User: The target is a nucleotidyltransferase domain-containing protein from Mesorhizobium sp., possibly just one domain of it.

Target sequence: MKSRSLLQAAGVFEMIFACRVAGICSDWYVFGSVARGAQLPSDIDILCIVQKPGDVSAVYRASEVHLLRAPIHLRILSVENEASLNFIKRCSAVPLL

Starting nanobody, numbered sequentially along its chain: QVQLVESGGGLVQAEGSLRLSCLVSGDIDEFYTWGWYRQAPGKQREFVARINSRGTALYADSVRGRFTISKDNSKKTLYLQMGSLQPEDTAVYYCRLKQLEPYWGQGTQVTVSS

Folding the sequences together gives this model.
Amino acid sequence: MKSRSLLQAAGVFEMIFACRVAGICSDWYVFGSVARGAQLPSDIDILCIVQKPGDVSAVYRASEVHLLRAPIHLRILSVENEASLNFIKRCSAVPLL
Amino acid sequence: QVQLVESGGGLVQAEGSLRLSCLVSGDIDEFYTWGWYRQAPGKQREFVARINSRGTALYADSVRGRFTISKDNSKKTLYLQMGSLQPEDTAVYYCRLKQLEPYWGQGTQVTVSS
């Protein structure tokens, strides 16, 4: 099964859409074993980069129903935090469109 | 470095209850999921329950309504309250903490007799 099909079955794209409908300016990535092509992962590692640091709580609120239903491991960083941590490069995170 | 130590397993009669504990030592990330898995003899390890750093819990269908996962941040301890236990719940129960990397405990045996 391709990573996109796994992500869709887990509701990841619905979670991203819920955040965008809530007006949160954010960019989304997959990392970990799913990004490397795992078909039966224990977790689905998702990274969300928000433009505004104050939106971290808003992402959690908009995503909670999805986190209750699927094994999504969500990390949320601001653009400033990512610039300092270089998490995308360090973890070989793959963008989600 | 992170280490996990489970305790609270044992022998219990069917319909009984048991509470498992998992003590963590080391640095804990603000973006973790922490949970329980189990493995019965001759079977693959299976998911039981998990809770994230904000308290959102997910349960396997086979245990929903019977088991409750919780944590105490001040004690760095994860709990699994298991009720209405059946022989099918017999397994080694493993604590798992996922931060960037997953960490596993050594397991605690739960045996449910009929």

How does the starting design sit?

Reply: Every structure and outcome here comes from computational prediction of the interface, not from measurement. The nanobody lies across a target strand running from I72 to I76 and its neighboring loops and helices. In CDR1, D29 forms a salt bridge with target R75, while F31 and T33 hydrogen-bond to target H73. CDR2 rests against the target's Y60 and L67 to P71, and its R50 pairs with target D43. In CDR3, R96 and K98 pair with target D43 and D45, and L100 lies on target F87 and C91.

User: What does D29S do in the first round?

Reply: It removes the CDR1 carboxylate that pairs with target R75. The edit is predicted to be strongly deleterious, and no reliable pose emerges. Serine is short and uncharged, so it probably cannot replace that salt bridge.

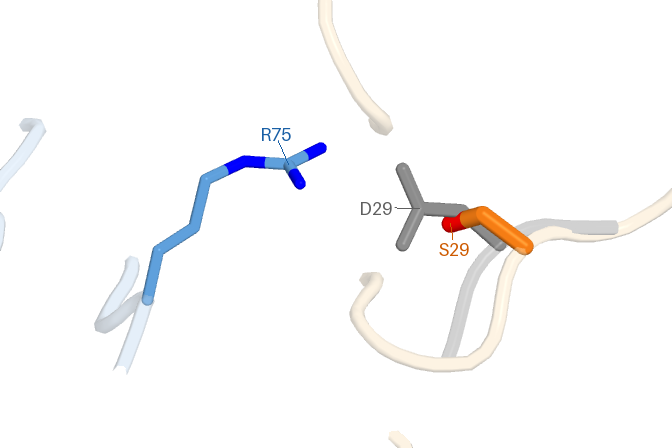
D29S near target R75, with the old side chain in gray, the new one in orange and target residues in blue. The close-ups each come from a single predicted structure, whose polar contacts are dashed; the text goes by what most predictions agree on, which may be fewer bonds.

User: And Q99A?

Reply: Q99, in CDR3, only grazes target H73 and R75. Alanine is predicted to bind much worse, with no dependable placement on the target. Such light contacts don't explain the loss, though glutamine may help shape the loop.

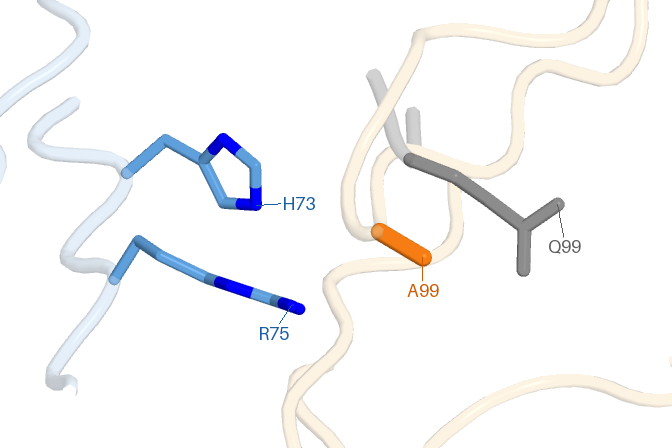
Q99A beside target H73 and R75.

User: What about R50W with L100G?

Reply: R50 pairs with target D43 and leans on P71, while L100 covers target F87 and C91. The pair comes out far behind in the prediction, without a credible pose. Losing a charge pair or a hydrophobic contact could each be costly, and their effects can't be separated.

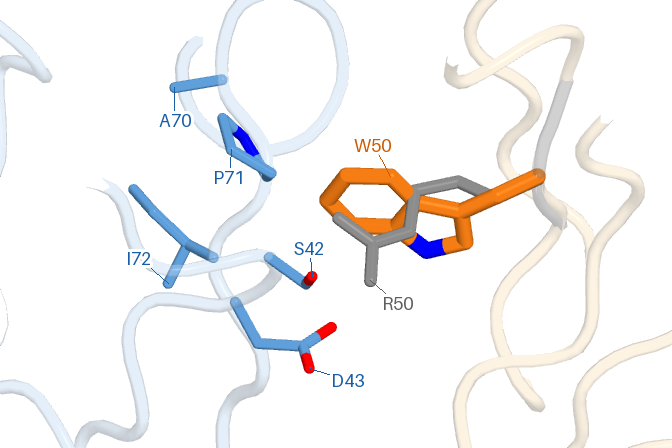
R50W with target S42, D43, A70, P71 and I72.

User: How does Q99E fare?

Reply: This puts a charge on the position skirting target H73 and R75. It is expected to reduce affinity, though less severely than alanine, and the pose is again uncertain. Keeping glutamine's shape may help, but a nearby arginine evidently isn't enough to make an acid welcome.

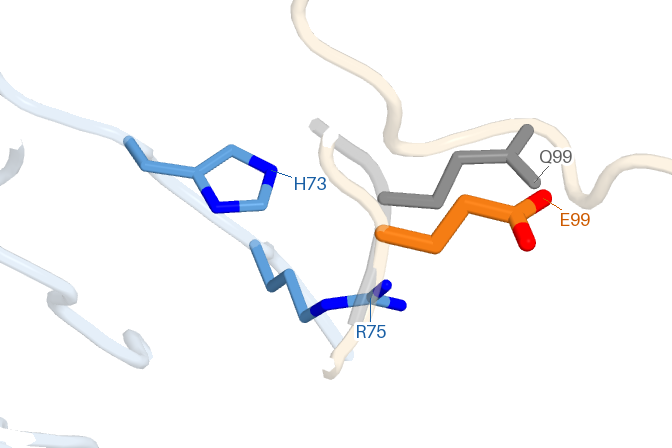
Q99E beside target H73 and R75.

User: What happens with Y32W?

Reply: Y32, in CDR1, makes only glancing contact with target H73. Tryptophan is predicted to be very harmful, leaving no trustworthy pose. The contacts offer little explanation; perhaps the larger ring disturbs the loop.

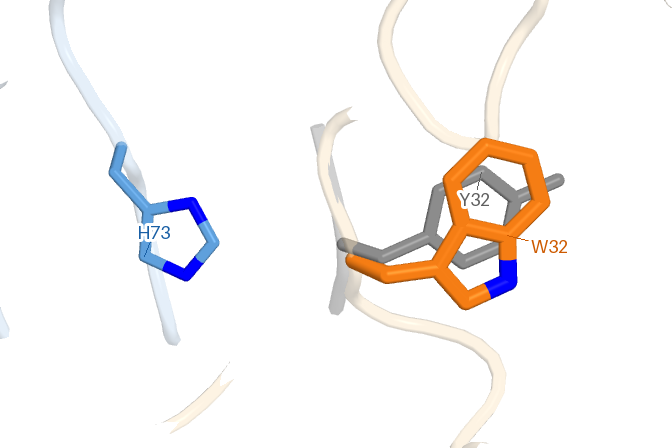
Y32W next to target H73.

User: Suppose R50K and R54K go in together?

Reply: In CDR2, R50 meets target D43 and P71, and R54 lies against target Y60. The variant is predicted to bind far worse and has no convincing pose. Lysine keeps the charge but lacks arginine's flat, multiply hydrogen-bonding tip, which might matter at either position.

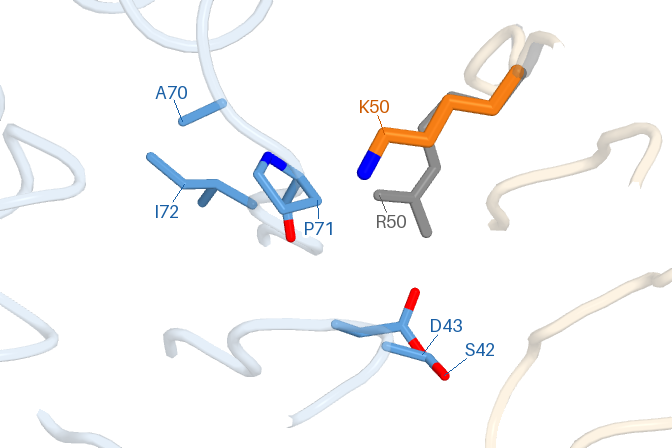
R50K with target S42, D43, A70, P71 and I72.

User: What does L58V do?

Reply: L58, in CDR2, rests on target R69, A70 and P71. Valine is predicted to be beneficial, and this variant becomes the best design so far. V58 contacts target L68 instead, which suggests that a shorter hydrophobic side chain settles more comfortably at this helix end.

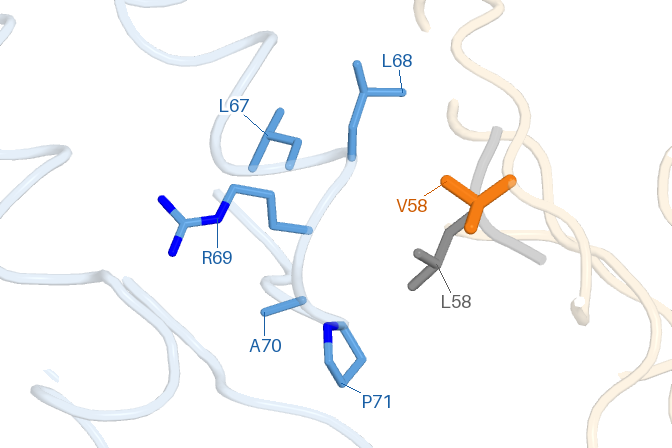
L58V alongside target L67 through P71.

User: With V58 in place, what about R54N and T56V?

Reply: R54 lies on target Y60, and T56 on target L68. Together the edits are expected to reduce affinity sharply, and the binder finds no reliable pose. Asparagine offers the tyrosine less surface and valine lacks threonine's hydroxyl, so either could be responsible.

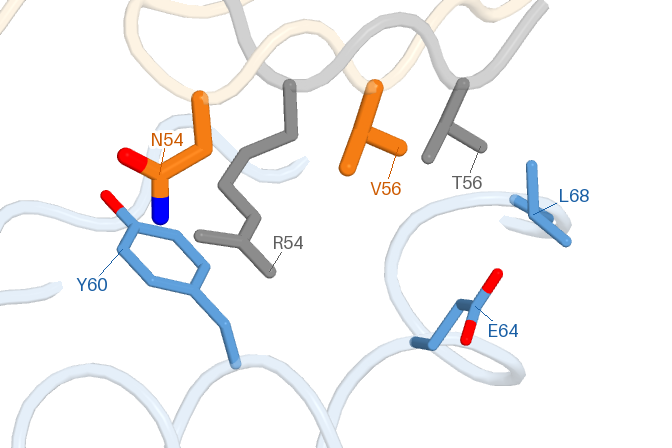
R54N and T56V with target Y60, E64 and L68.

User: And F31L with N52H?

Reply: The binder's F31 sits against target Y60, R75 and I76, while N52 just brushes target L67. This variant falls far behind in the prediction, with no dependable pose. Leucine may cover the patch less well than a ring, or histidine may crowd CDR2.

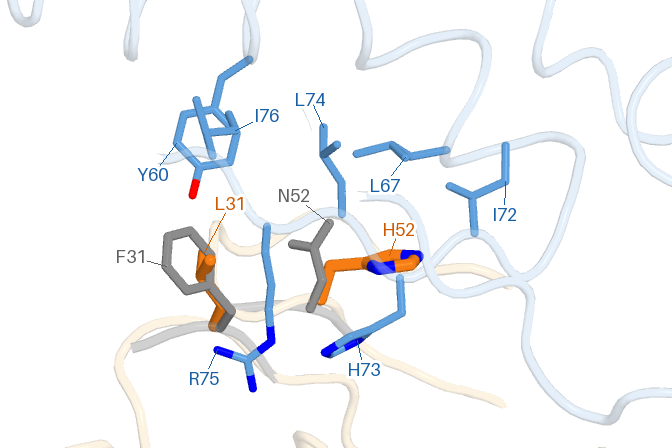
F31L and N52H with target Y60, L67 and I72 through I76.

User: How does T33S turn out?

Reply: T33, in CDR1, hydrogen-bonds to target H73. Serine is expected to enhance affinity, so it joins V58 in the best design so far. It keeps the bond and also nestles against H73. The binder's Y32 now contacts the target's F31 and H73 and hydrogen-bonds to its D45. Meanwhile, the binder's D29 and F31 let go of target R75, and K98 no longer rests on target D43. Dropping the methyl group may let CDR1 reseat along the strand.

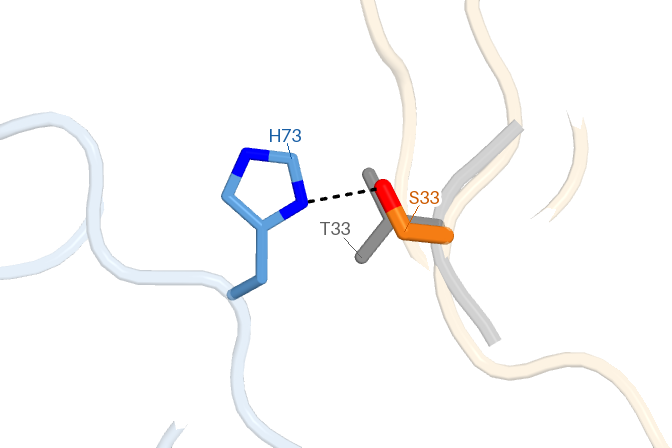
T33S at target H73.

User: What about S53F?

Reply: S53, in CDR2, is only just within reach of target Y60. Phenylalanine is predicted to be highly deleterious, and no credible pose results. There may be too little room for a ring, even with an aromatic partner nearby.

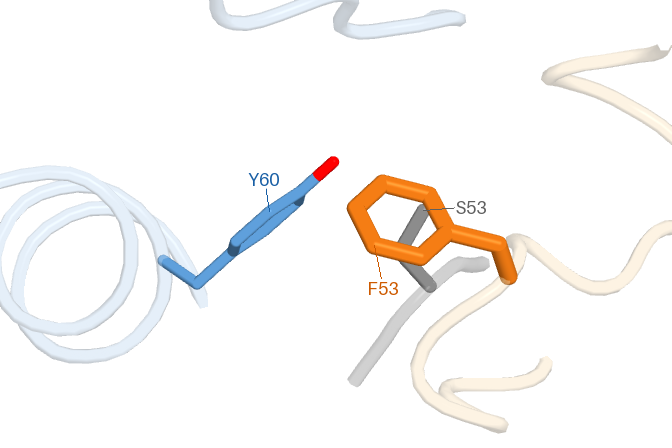
S53F near target Y60.

User: What happens with S33N and R54W?

Reply: S33 engages target H73. R54 lies on target S57 and Y60, close to the like charge of target R61. The pair comes out ahead in the prediction, and both edits enter the best design so far.

The pose shifts. N33 hydrogen-bonds to the backbone of target I72, and W54 spreads across target Y60, L74 and I76. D29 regains its salt bridge to target R75, and the binder's F31 contacts target R75 and I76, while Y32 loses its recent contacts. Covering a hydrophobic patch and relieving charge repulsion are plausible gains, but neither edit can be credited alone.

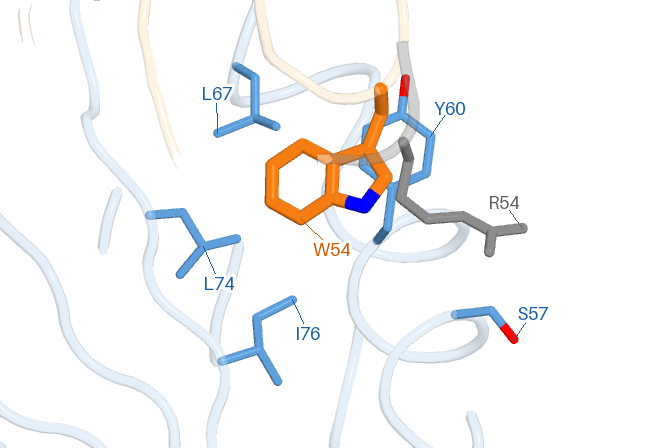
R54W with target S57, Y60, L67, L74 and I76.

User: And F31N with R96N?

Reply: The binder's F31 rests on target R75 and I76, and R96 forms a salt bridge with target D43. The variant is predicted to bind much worse, with no trustworthy placement. It gives up both a ring and a charge, and either loss could account for that.

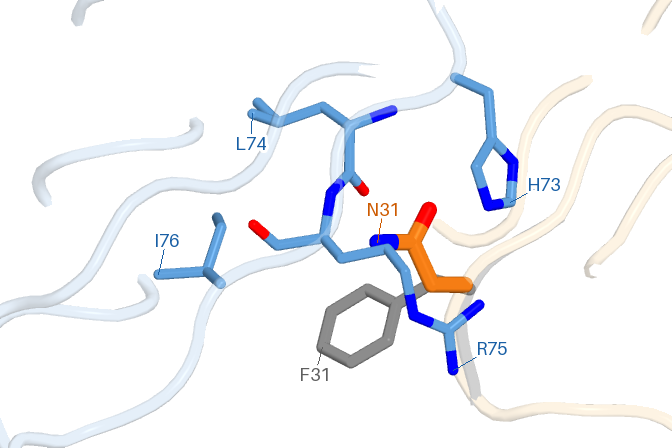
F31N with target H73, L74, R75 and I76.

User: What does L100I do?

Reply: L100, in CDR3, now lies against target R75 and F87. Isoleucine is predicted to be harmful. It keeps target F87 and reaches C91 but leaves R75, and W54 loses touch with target L74. Branching nearer the backbone may nudge the binder out of its fit.

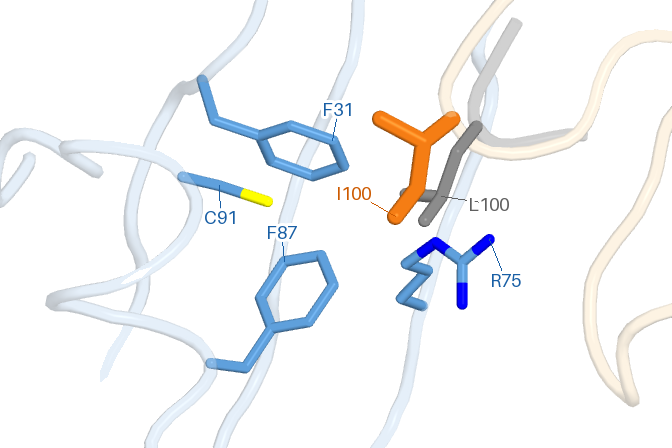
L100I with the target's F31, R75, F87 and C91.

User: How about F31D?

Reply: This replaces the binder's ring on target R75 and I76 with an acid. It is expected to reduce affinity greatly. D31 still touches target R75 but not I76, and D29 loses its salt bridge. W54 slides from target L74 and I76 toward V56 and S57, while K98 gains a hydrogen bond to target H73. The ring's nonpolar surface seems to help hold its neighbors in place, consistent with both paired variants that replace it.

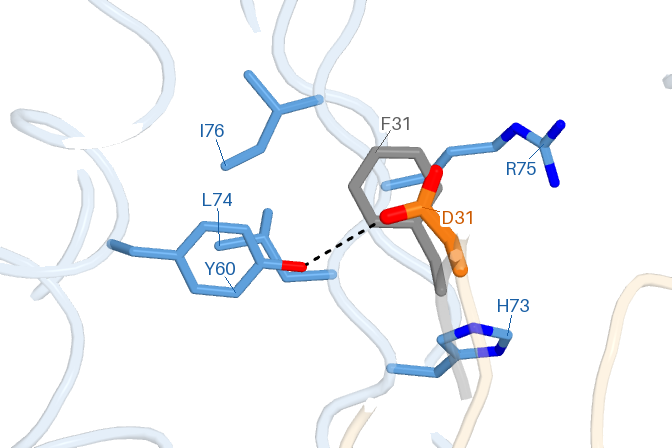
F31D with target Y60 and H73 through I76.

User: And Y32L?

Reply: In this pose Y32 again scarcely meets target H73. Leucine comes out far behind in the prediction, without a reliable pose. The contacts don't account for this, but since tryptophan also fares badly, tyrosine may specifically support CDR1's shape.

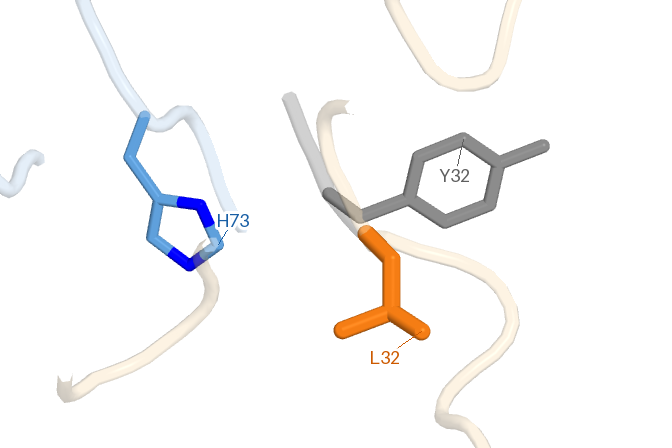
Y32L next to target H73.

User: What about W54F with T56A?

Reply: W54 covers target Y60, L74 and I76, while T56 hydrogen-bonds to Y60 and rests on target L68. The pair is predicted to be strongly deleterious. F54 keeps only target Y60, A56 merely skims target Y60, E64 and L68, and L100 loses target R75. Both smaller side chains probably loosen the fit, in unknown proportions.

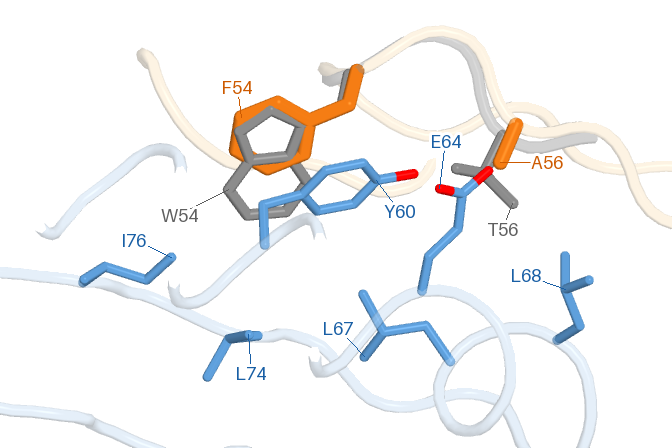
W54F and T56A with target Y60, E64, L67, L68, L74 and I76.

User: Which design is best overall?

Reply: It is the one carrying T33N, R54W and L58V. It is predicted to bind far better than the start, with a confidently modelled interface.

Final sequence: QVQLVESGGGLVQAEGSLRLSCLVSGDIDEFYNWGWYRQAPGKQREFVARINSWGTAVYADSVRGRFTISKDNSKKTLYLQMGSLQPEDTAVYYCRLKQLEPYWGQGTQVTVSS

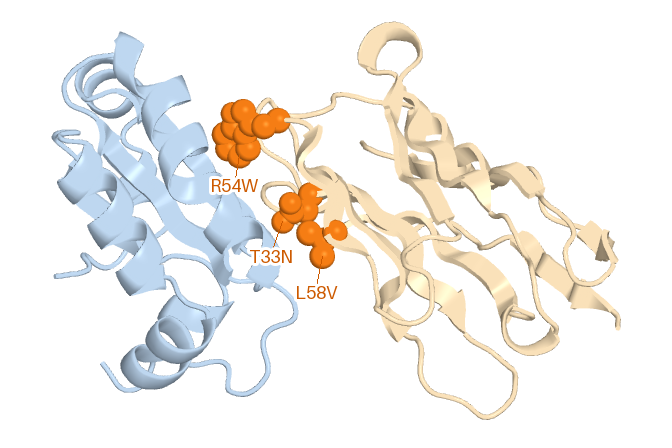
The whole final complex, with the target in pale blue, the binder in pale orange and side chains that differ from the start as orange spheres.

User: So what does this target want from a binder?

Reply: The predictions favor hydrophobic cover over the target's Y60, L74 and I76, flanked by charge pairs. On the binder, that means phenylalanine at 31 against target R75 and I76, and tryptophan at 54 across the patch. A small polar residue at 33 bonds to the target strand; asparagine serves in the best design, though its gain can't be separated from that of W54. Compact V58 and T56 meet target L68, with the threonine also bonding to target Y60, and leucine suits position 100 beside target R75 and F87.

Around this center, the favored design keeps an acid at 29 for target R75, and the basic R96 and K98 for target D43 and D45. R50 bonds to the backbone of target L67 and A70. The evidence for keeping R50, T56 and R96 comes only from paired edits, and K98 is untested.

The predictions argue against serine at 29, an acid at 31, a bulky ring at 53 and isoleucine at 100. They also favor leaving Y32 and Q99 alone: both touch the target lightly, yet every replacement tried is expected to reduce affinity.